Minibinder mutants against the Alphabaculovirus Ac19-like protein

The target is the Ac19-like protein from Alphabaculovirus.

Target sequence: MIMNFIKPKTPNQLLDVILNINNLIDTSKSNAQQMFYALCFNYVKRVMNDSIAINTIIFAFDKIIQLERMLFDRRRVLNFVLSYLANNSDGDNLQCSINTQCLDYLMTKYID

Starting binder: MPDLSPEEAIAEADAKIRQLEELAARLPPKNAAQLRENVRRLKRQRERFVRALEAYRRAGGRDPEVNDEYEDTYTKLMVQILYAQRLMKRYRRQ

Computed backbone of the complex, before any changes:
Amino acid sequence: MIMNFIKPKTPNQLLDVILNINNLIDTSKSNAQQMFYALCFNYVKRVMNDSIAINTIIFAFDKIIQLERMLFDRRRVLNFVLSYLANNSDGDNLQCSINTQCLDYLMTKYID
Amino acid sequence: MPDLSPEEAIAEADAKIRQLEELAARLPPKNAAQLRENVRRLKRQRERFVRALEAYRRAGGRDPEVNDEYEDTYTKLMVQILYAQRLMKRYRRQ
């Protein structure tokens, strides 16, 4: 729903809103950053608690990080994802293994 | 992430650097290279944080861009400290 783009039901719907935010709101307005970050942080929390395929998660994170740089020239999403993964990868279960692999990828790609 | 003071974060980074170097000396070359790359990154991030901390203190918390750089470098330093801890856990099992 074009007027109600604020309340997506699934992680995939949330990702679609994020990646198409230019089509949904005026990203030059002062509150656009707050809306973008609320959506992104919600998405990160949702996918990091589901054992979703790692390549899907990595693709989404790369796209969101690139979009943030394009729209706002900031690195807050990258920092949030790195912090969340670093604090949620200490364990032997499947989810911690996925989180560790995501962390390894992002550290290698984005930390110089 | 723990709420470390700037001085505590620097000390923790230095401890992790030392621990990574000691572990790397005992590992096969391929594994040691991974640890040494992380030592280089951690050293670089530590220096970035120290410079950002000095600028932050000089500005007295009144320069938003200096504050943003301080927060960015602190976050990345703490992430790299935790990542180093994870790497050491992985290789100490071996």
């Amino acid at each position: 729903m074009i007027m109600n783009f604020i309340k997506p039901k699934t992680p995939n719907q949330l990702l679609d809103v994020i990646l198409n935010i230019n089509n949904l709101i005026d990203t030059s307005k002062s509150n656009a950053q707050q809306m973008f970050y609320a959506l992104c942080f919600n998405y990160v929390k949702r996918v990091m608690n589901d054992s979703i395929a790692i390549n899907t998660i990595i693709f989404a994170f790369d796209k969101i990080i690139q979009l943030e740089r394009m729209l706002f020239d900031r690195r807050r999403v990258l920092n949030f994802v790195l912090s969340y993964l670093a604090n949620n990868s200490d364990g032997d279960n499947l989810q911690c293994s996925i989180n560790t692999q995501c962390l390894d990828y992002l550290m290698t790609k984005y930390i110089d | 992430m723990p709420d470390l003071s700037p001085e505590e974060a620097i000390a923790e980074a230095d401890a992790k650097i030392r621990q990574l170097e000691e572990l790397a000396a005992r590992l096969p070359p391929k594994n040691a290279a991974q640890l040494r790359e992380n030592v280089r990154r951690l050293k670089r991030q530590r220096e970035r944080f120290v410079r950002a901390l000095e600028a932050y203190r000089r500005a007295g918390g009144r320069d938003p861009e200096v504050n943003d750089e301080y927060e960015d470098t602190y976050t990345k330093l703490m992430v790299q400290i935790l990542y180093a801890q994870r790497l050491m856990k992985r290789y100490r099992r071996q």

All structures and binding outcomes here are computer predictions, not measurements.

The first mutant changes the binder's third helix with Tyr83Arg, and it scores far below the starting design, our baseline. Tyr83 lies against the target's Leu103, Asp104 and Met107 and hydrogen-bonds to Asp104. With arginine, the binder has no reliable placement. Arginine could pair with the aspartate, but probably cannot replace an aromatic ring against leucine and methionine.

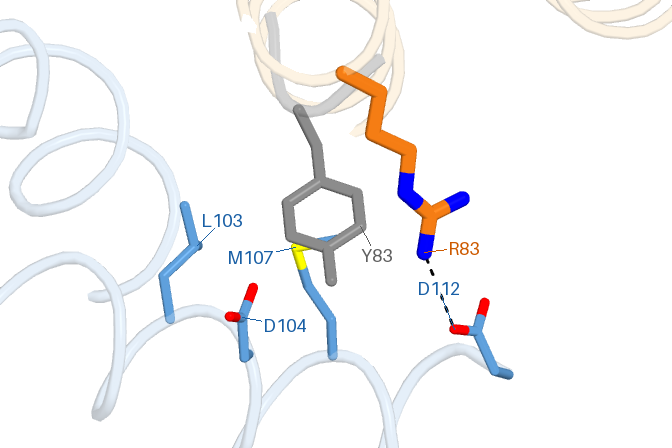
Tyr83Arg beside target Leu103, Asp104, Met107 and Asp112, with the old side chain gray, the new one orange and target residues blue. Here and below, any dashes link polar atoms that lie close in one sampled model; some don't hold up in repeat predictions, and the text doesn't count them.

Pairing Asp72Asn with Tyr83Arg also lowers predicted affinity. Asp72, on helix 3, forms a salt bridge with target Arg75 and a hydrogen bond with target Asn79, and asparagine lacks the charge for that bridge. The drop is smaller than with Tyr83Arg alone, but the complex is too uncertain to show why.

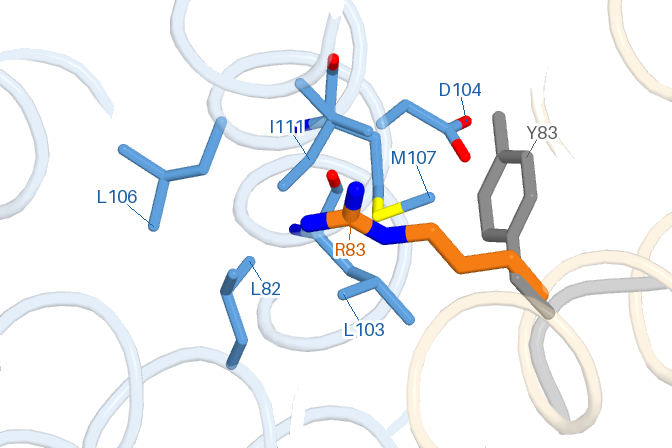
Tyr83Arg, with the mutant laid onto the baseline's pose, near target Leu103, Asp104 and Met107.

Arg44Gln, on helix 2, scores far below the baseline. The arginine rests against target Asp112 and hydrogen-bonds to its backbone. A shorter, neutral glutamine may serve this acidic end of the target less well, though the mutant yields no dependable structure to check.

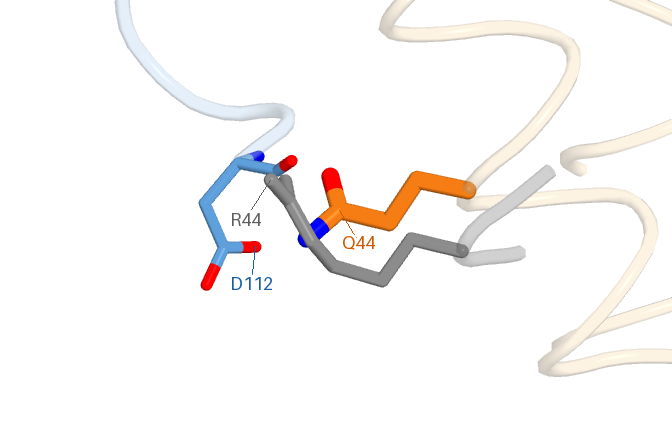
Arg44Gln next to target Asp112.

With Arg41Tyr and Tyr83Arg together, predicted affinity falls steeply. In the baseline, Arg41 on helix 2 only grazes target Met107, Thr108, Ile111 and Asp112. The mutant cannot be placed with confidence, and since Tyr83Arg does similar damage alone, we learn little about tyrosine at 41.

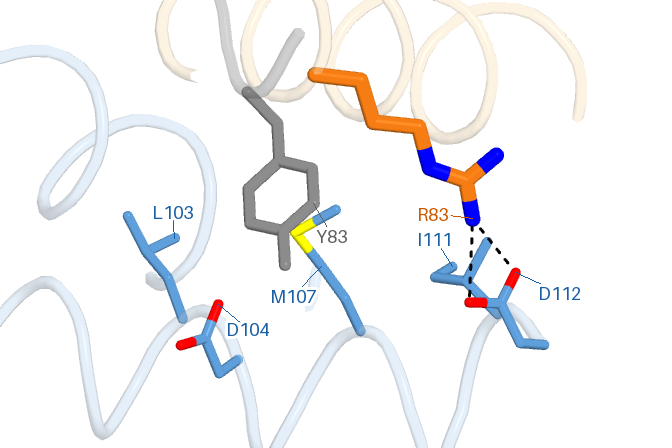
Tyr83Arg among target Leu103, Asp104, Met107, Ile111 and Asp112.

Met1Gln, Arg48Lys and Leu82Lys jointly score above the baseline, and all three are kept. On helix 3, Lys82 retains leucine's contact with target Ala86 and adds a hydrogen bond to target Asn87, so a long chain with a polar tip may suit this spot. Lys48 preserves the salt bridge to target Asp112, while Gln1 gives up Met1's backbone hydrogen bond to Asn87. Elsewhere, binder Val79 gains contact with target Met107, and binder Arg44 loses its hydrogen bond. No single mutation can take the credit.

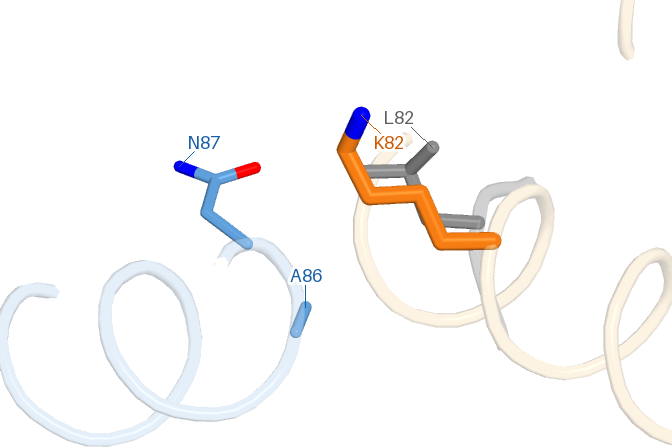
Leu82Lys beside target Ala86 and Asn87.

Lys82Glu with Arg93Tyr scores below this new baseline. Glu82 still touches target Ala86 but no longer bonds to Asn87, and Tyr93, in the binder's tail, loses the arginine's salt bridge to target Asp92. Both mutations make the binder less positive near an acidic target loop, which may explain the loss.

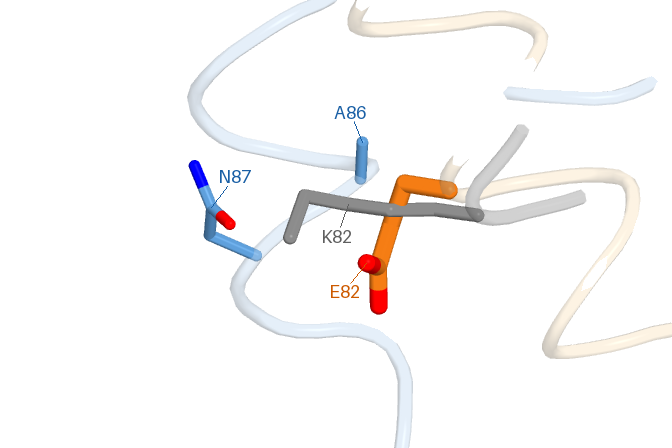
Lys82Glu beside target Ala86 and Asn87.

Lys76Gln makes predicted affinity rise sharply and joins the baseline. The lysine, on helix 3, leans on target Ile111, whereas glutamine only brushes Asn79, Leu82 and Ile111. Binder Arg41 now lies against Ile111 and bonds to its backbone, although binder Glu69 loses a salt bridge to target Arg75. Lys76 sits near that same arginine in the starting design, so relief of charge repulsion is a plausible contributor.

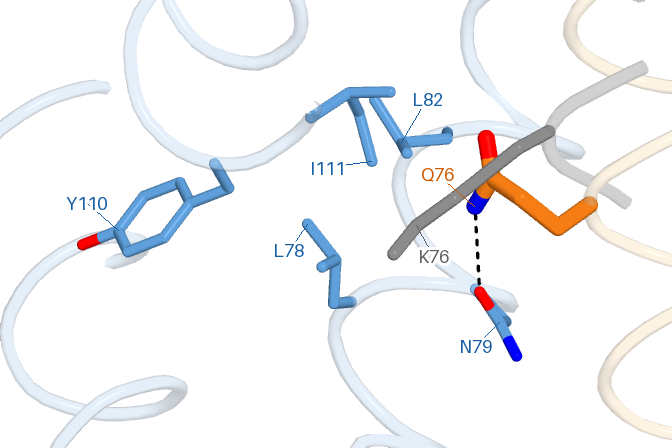
Lys76Gln among target Leu78, Asn79, Leu82, Tyr110 and Ile111.

Next come Thr75Gln and Tyr83Val, and predicted affinity falls. Gln75 touches target Asn79 as threonine does. Val83, however, hardly reaches target Leu103 and loses the tyrosine's Met107 contact and Asp104 hydrogen bond. Binder Arg90 also loses its salt bridge to Asp104. The missing tyrosine is the likelier cause, though it is not isolated here.

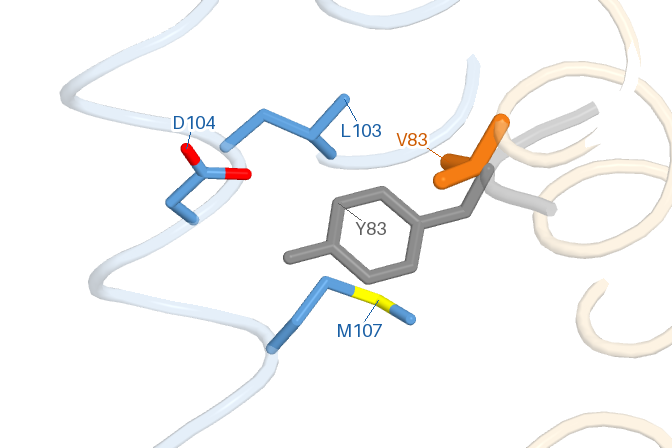
Tyr83Val facing target Leu103, Asp104 and Met107.

The single mutant Asn38Leu scores below the baseline. Asn38, on helix 2, just skims target Met107, and leucine makes no lasting contact despite being more hydrophobic. Binder Arg86 loses a hydrogen bond to target Ser89, but the local contacts do not explain the result.

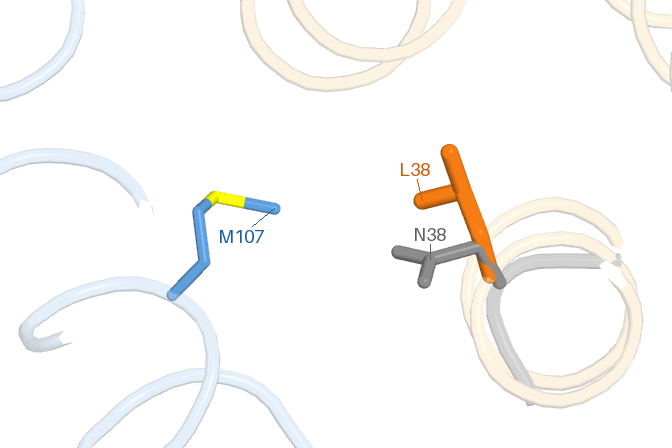
Asn38Leu near target Met107.

Arg41Leu leaves predicted affinity about level and is not kept. Leucine retains the contacts with target Ile111 and Asp112 but drops the hydrogen bond to the Ile111 backbone. This suggests that packing matters more here than arginine's charged tip.

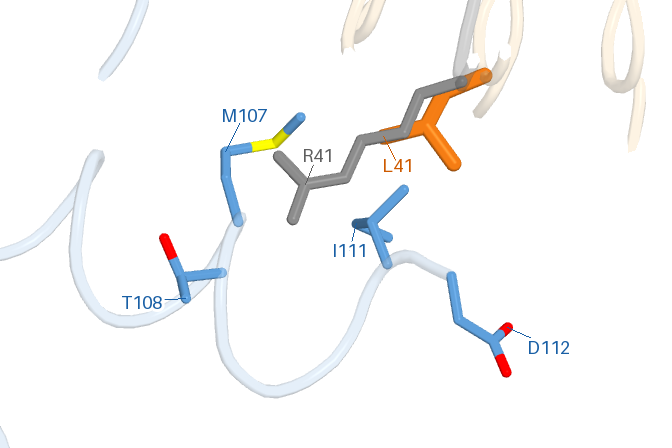
Arg41Leu beside target Met107, Thr108, Ile111 and Asp112.

Combining Asp72Lys and Gln76Phe puts the design far below the baseline. No trustworthy bound structure emerges. Asp72 had been hydrogen-bonding to target Asn79, and lysine would bring positive charge toward target Arg75. Phenylalanine adds bulk where glutamine makes only light contact, so either mutation could be responsible.

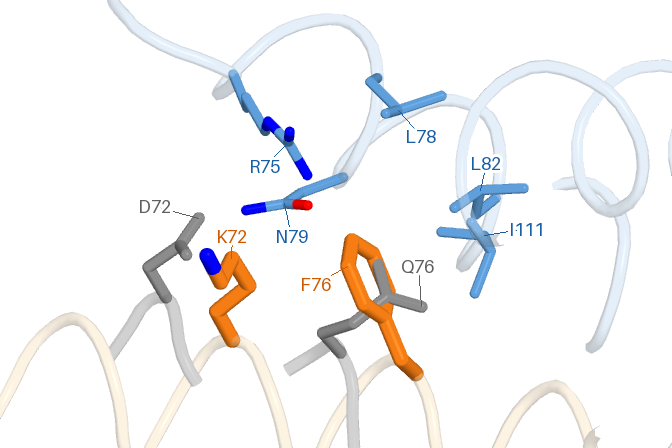
Gln76Phe and Asp72Lys with target Arg75, Leu78, Asn79, Leu82 and Ile111.

For Asp72Tyr plus Lys89Asn, predicted affinity falls. Tyr72 lies against target Arg75 and Asn79 without the aspartate's hydrogen bond, and Asn89 loses the lysine's salt bridge to target Asp90. The added packing apparently does not repay these polar losses.

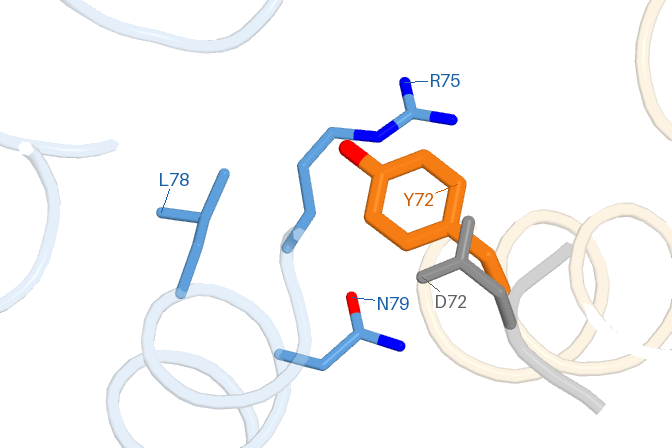
Asp72Tyr beside target Arg75, Leu78 and Asn79.

On its own, Asp72His scores far below the baseline. Histidine looks well accommodated, bonding to target Arg75 and Asn79, but the surrounding charge pairs rearrange. Binder Asp68 loses its bridges to target Arg74 and Arg76, and both it and binder Glu69 pair with Arg75. Binder Arg86 also loses its bond to target Ser89. Aspartate at 72 may support a better overall fit against the arginine cluster.

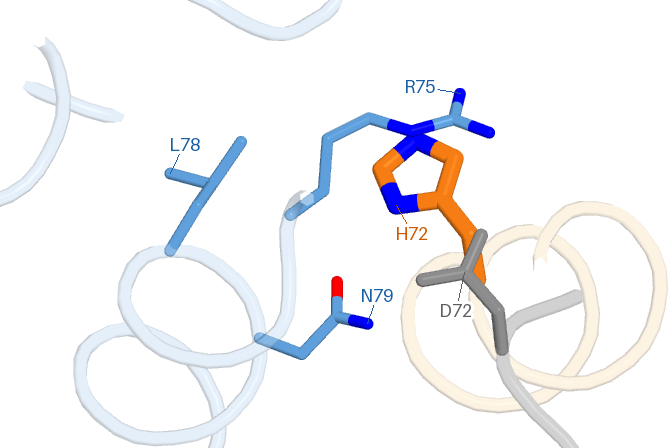
Asp72His beside target Arg75, Leu78 and Asn79.

Asp72Tyr, Val79Tyr and Arg86His together bring a large fall in predicted affinity. In the baseline, Val79 nestles against target Leu82 and Ser83, while Arg86 bonds to target Ser89 and pairs with Asp90. Tyrosine may be too big at 79, and mostly neutral histidine would weaken the charge pair, on top of the loss of Asp72. The mutant's placement is too doubtful to separate these ideas.

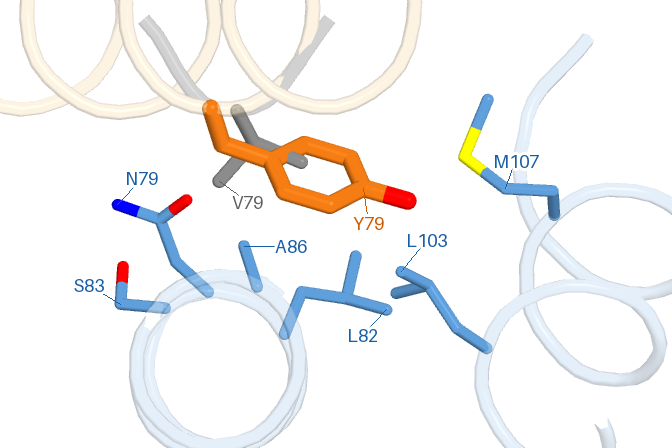
Val79Tyr among target Asn79, Leu82, Ser83, Ala86, Leu103 and Met107.

A mutant carrying Glu65Gln, Gln80Phe and Arg86Glu, all on helix 3, scores below the baseline. Phe80 makes fuller contact with target Met107 and Ile111 than glutamine does. However, Gln65 loses a salt bridge to target Arg74, and Glu86 loses the bond to target Ser89 and sets a negative charge beside Asp90. The electrostatic costs probably outweigh any packing gain.

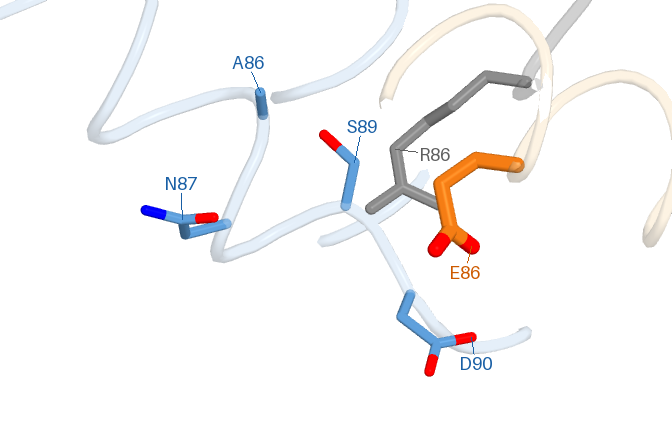
Arg86Glu near target Ala86, Asn87, Ser89 and Asp90.

With Arg41Lys and Arg86Lys, predicted affinity rises, and both are kept. Lys41 retains the arginine's contacts and adds a hydrogen bond to the backbone of target Met107. Lys86 still bonds to target Ser89 and pairs with Asp90, and now also reaches the Ser89 backbone and Leu103, although binder Lys89 loses its Asp90 bridge. Lysine's compact charged tip may fit these backbone sites better, but the two mutations' shares are unknown.

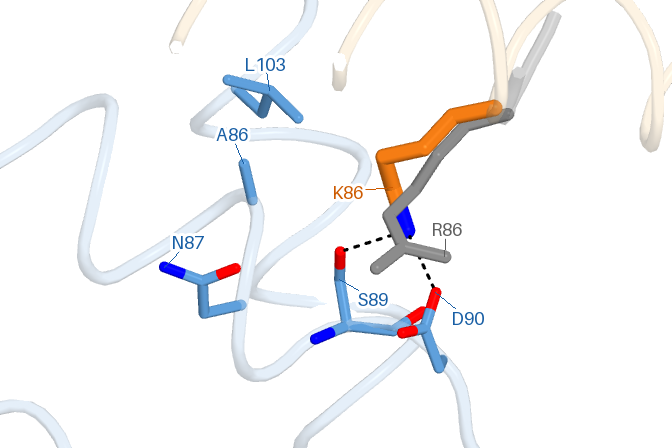
Arg86Lys near target Ala86, Asn87, Ser89, Asp90 and Leu103.

That mutant is the best of the series and scores far above the start. It carries Met1Gln, Arg41Lys, Arg48Lys, Lys76Gln, Leu82Lys and Arg86Lys, and its interface is predicted with confidence.

Final binder: QPDLSPEEAIAEADAKIRQLEELAARLPPKNAAQLRENVRKLKRQREKFVRALEAYRRAGGRDPEVNDEYEDTYTQLMVQIKYAQKLMKRYRRQ

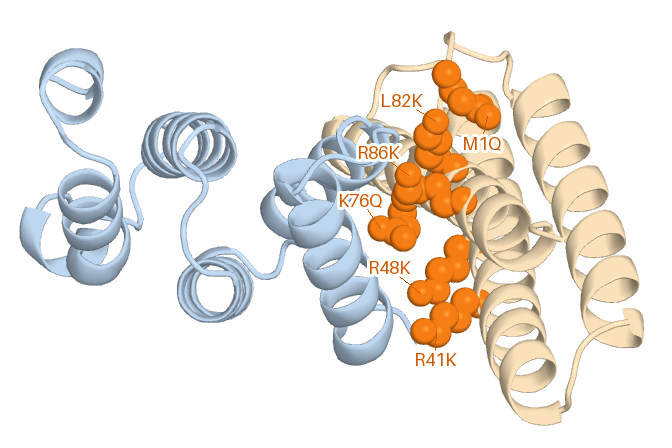
The whole final complex, with the target pale blue, the binder pale orange and side chains that differ from the start as orange spheres.

Against this target, the predictions favor a binder whose third helix has a packed middle between oppositely charged ends. In the middle, Tyr83 covers target Leu103 and Met107 and bonds to Asp104, while compact Val79 meets target Leu82 and Ser83, supported by binder Thr75 and Gln80. At one end, acidic Asp68 and Asp72 face the target's cluster of Arg74, Arg75 and Arg76, and neutral glutamine is preferred over lysine at binder position 76. At the other, Lys82 and Lys86 pair with target Asp90, and Arg90 with target Asp104. From helix 2, position 41 packs against target Ile111 and Asp112, where leucine is tolerated and lysine offers backbone hydrogen bonds.

The predictions argue against replacing binder Tyr83 with arginine or valine, giving up Asp72, or placing like charges against either charged patch. They also disfavor Asn38Leu and, at least in the starting design, Arg44Gln.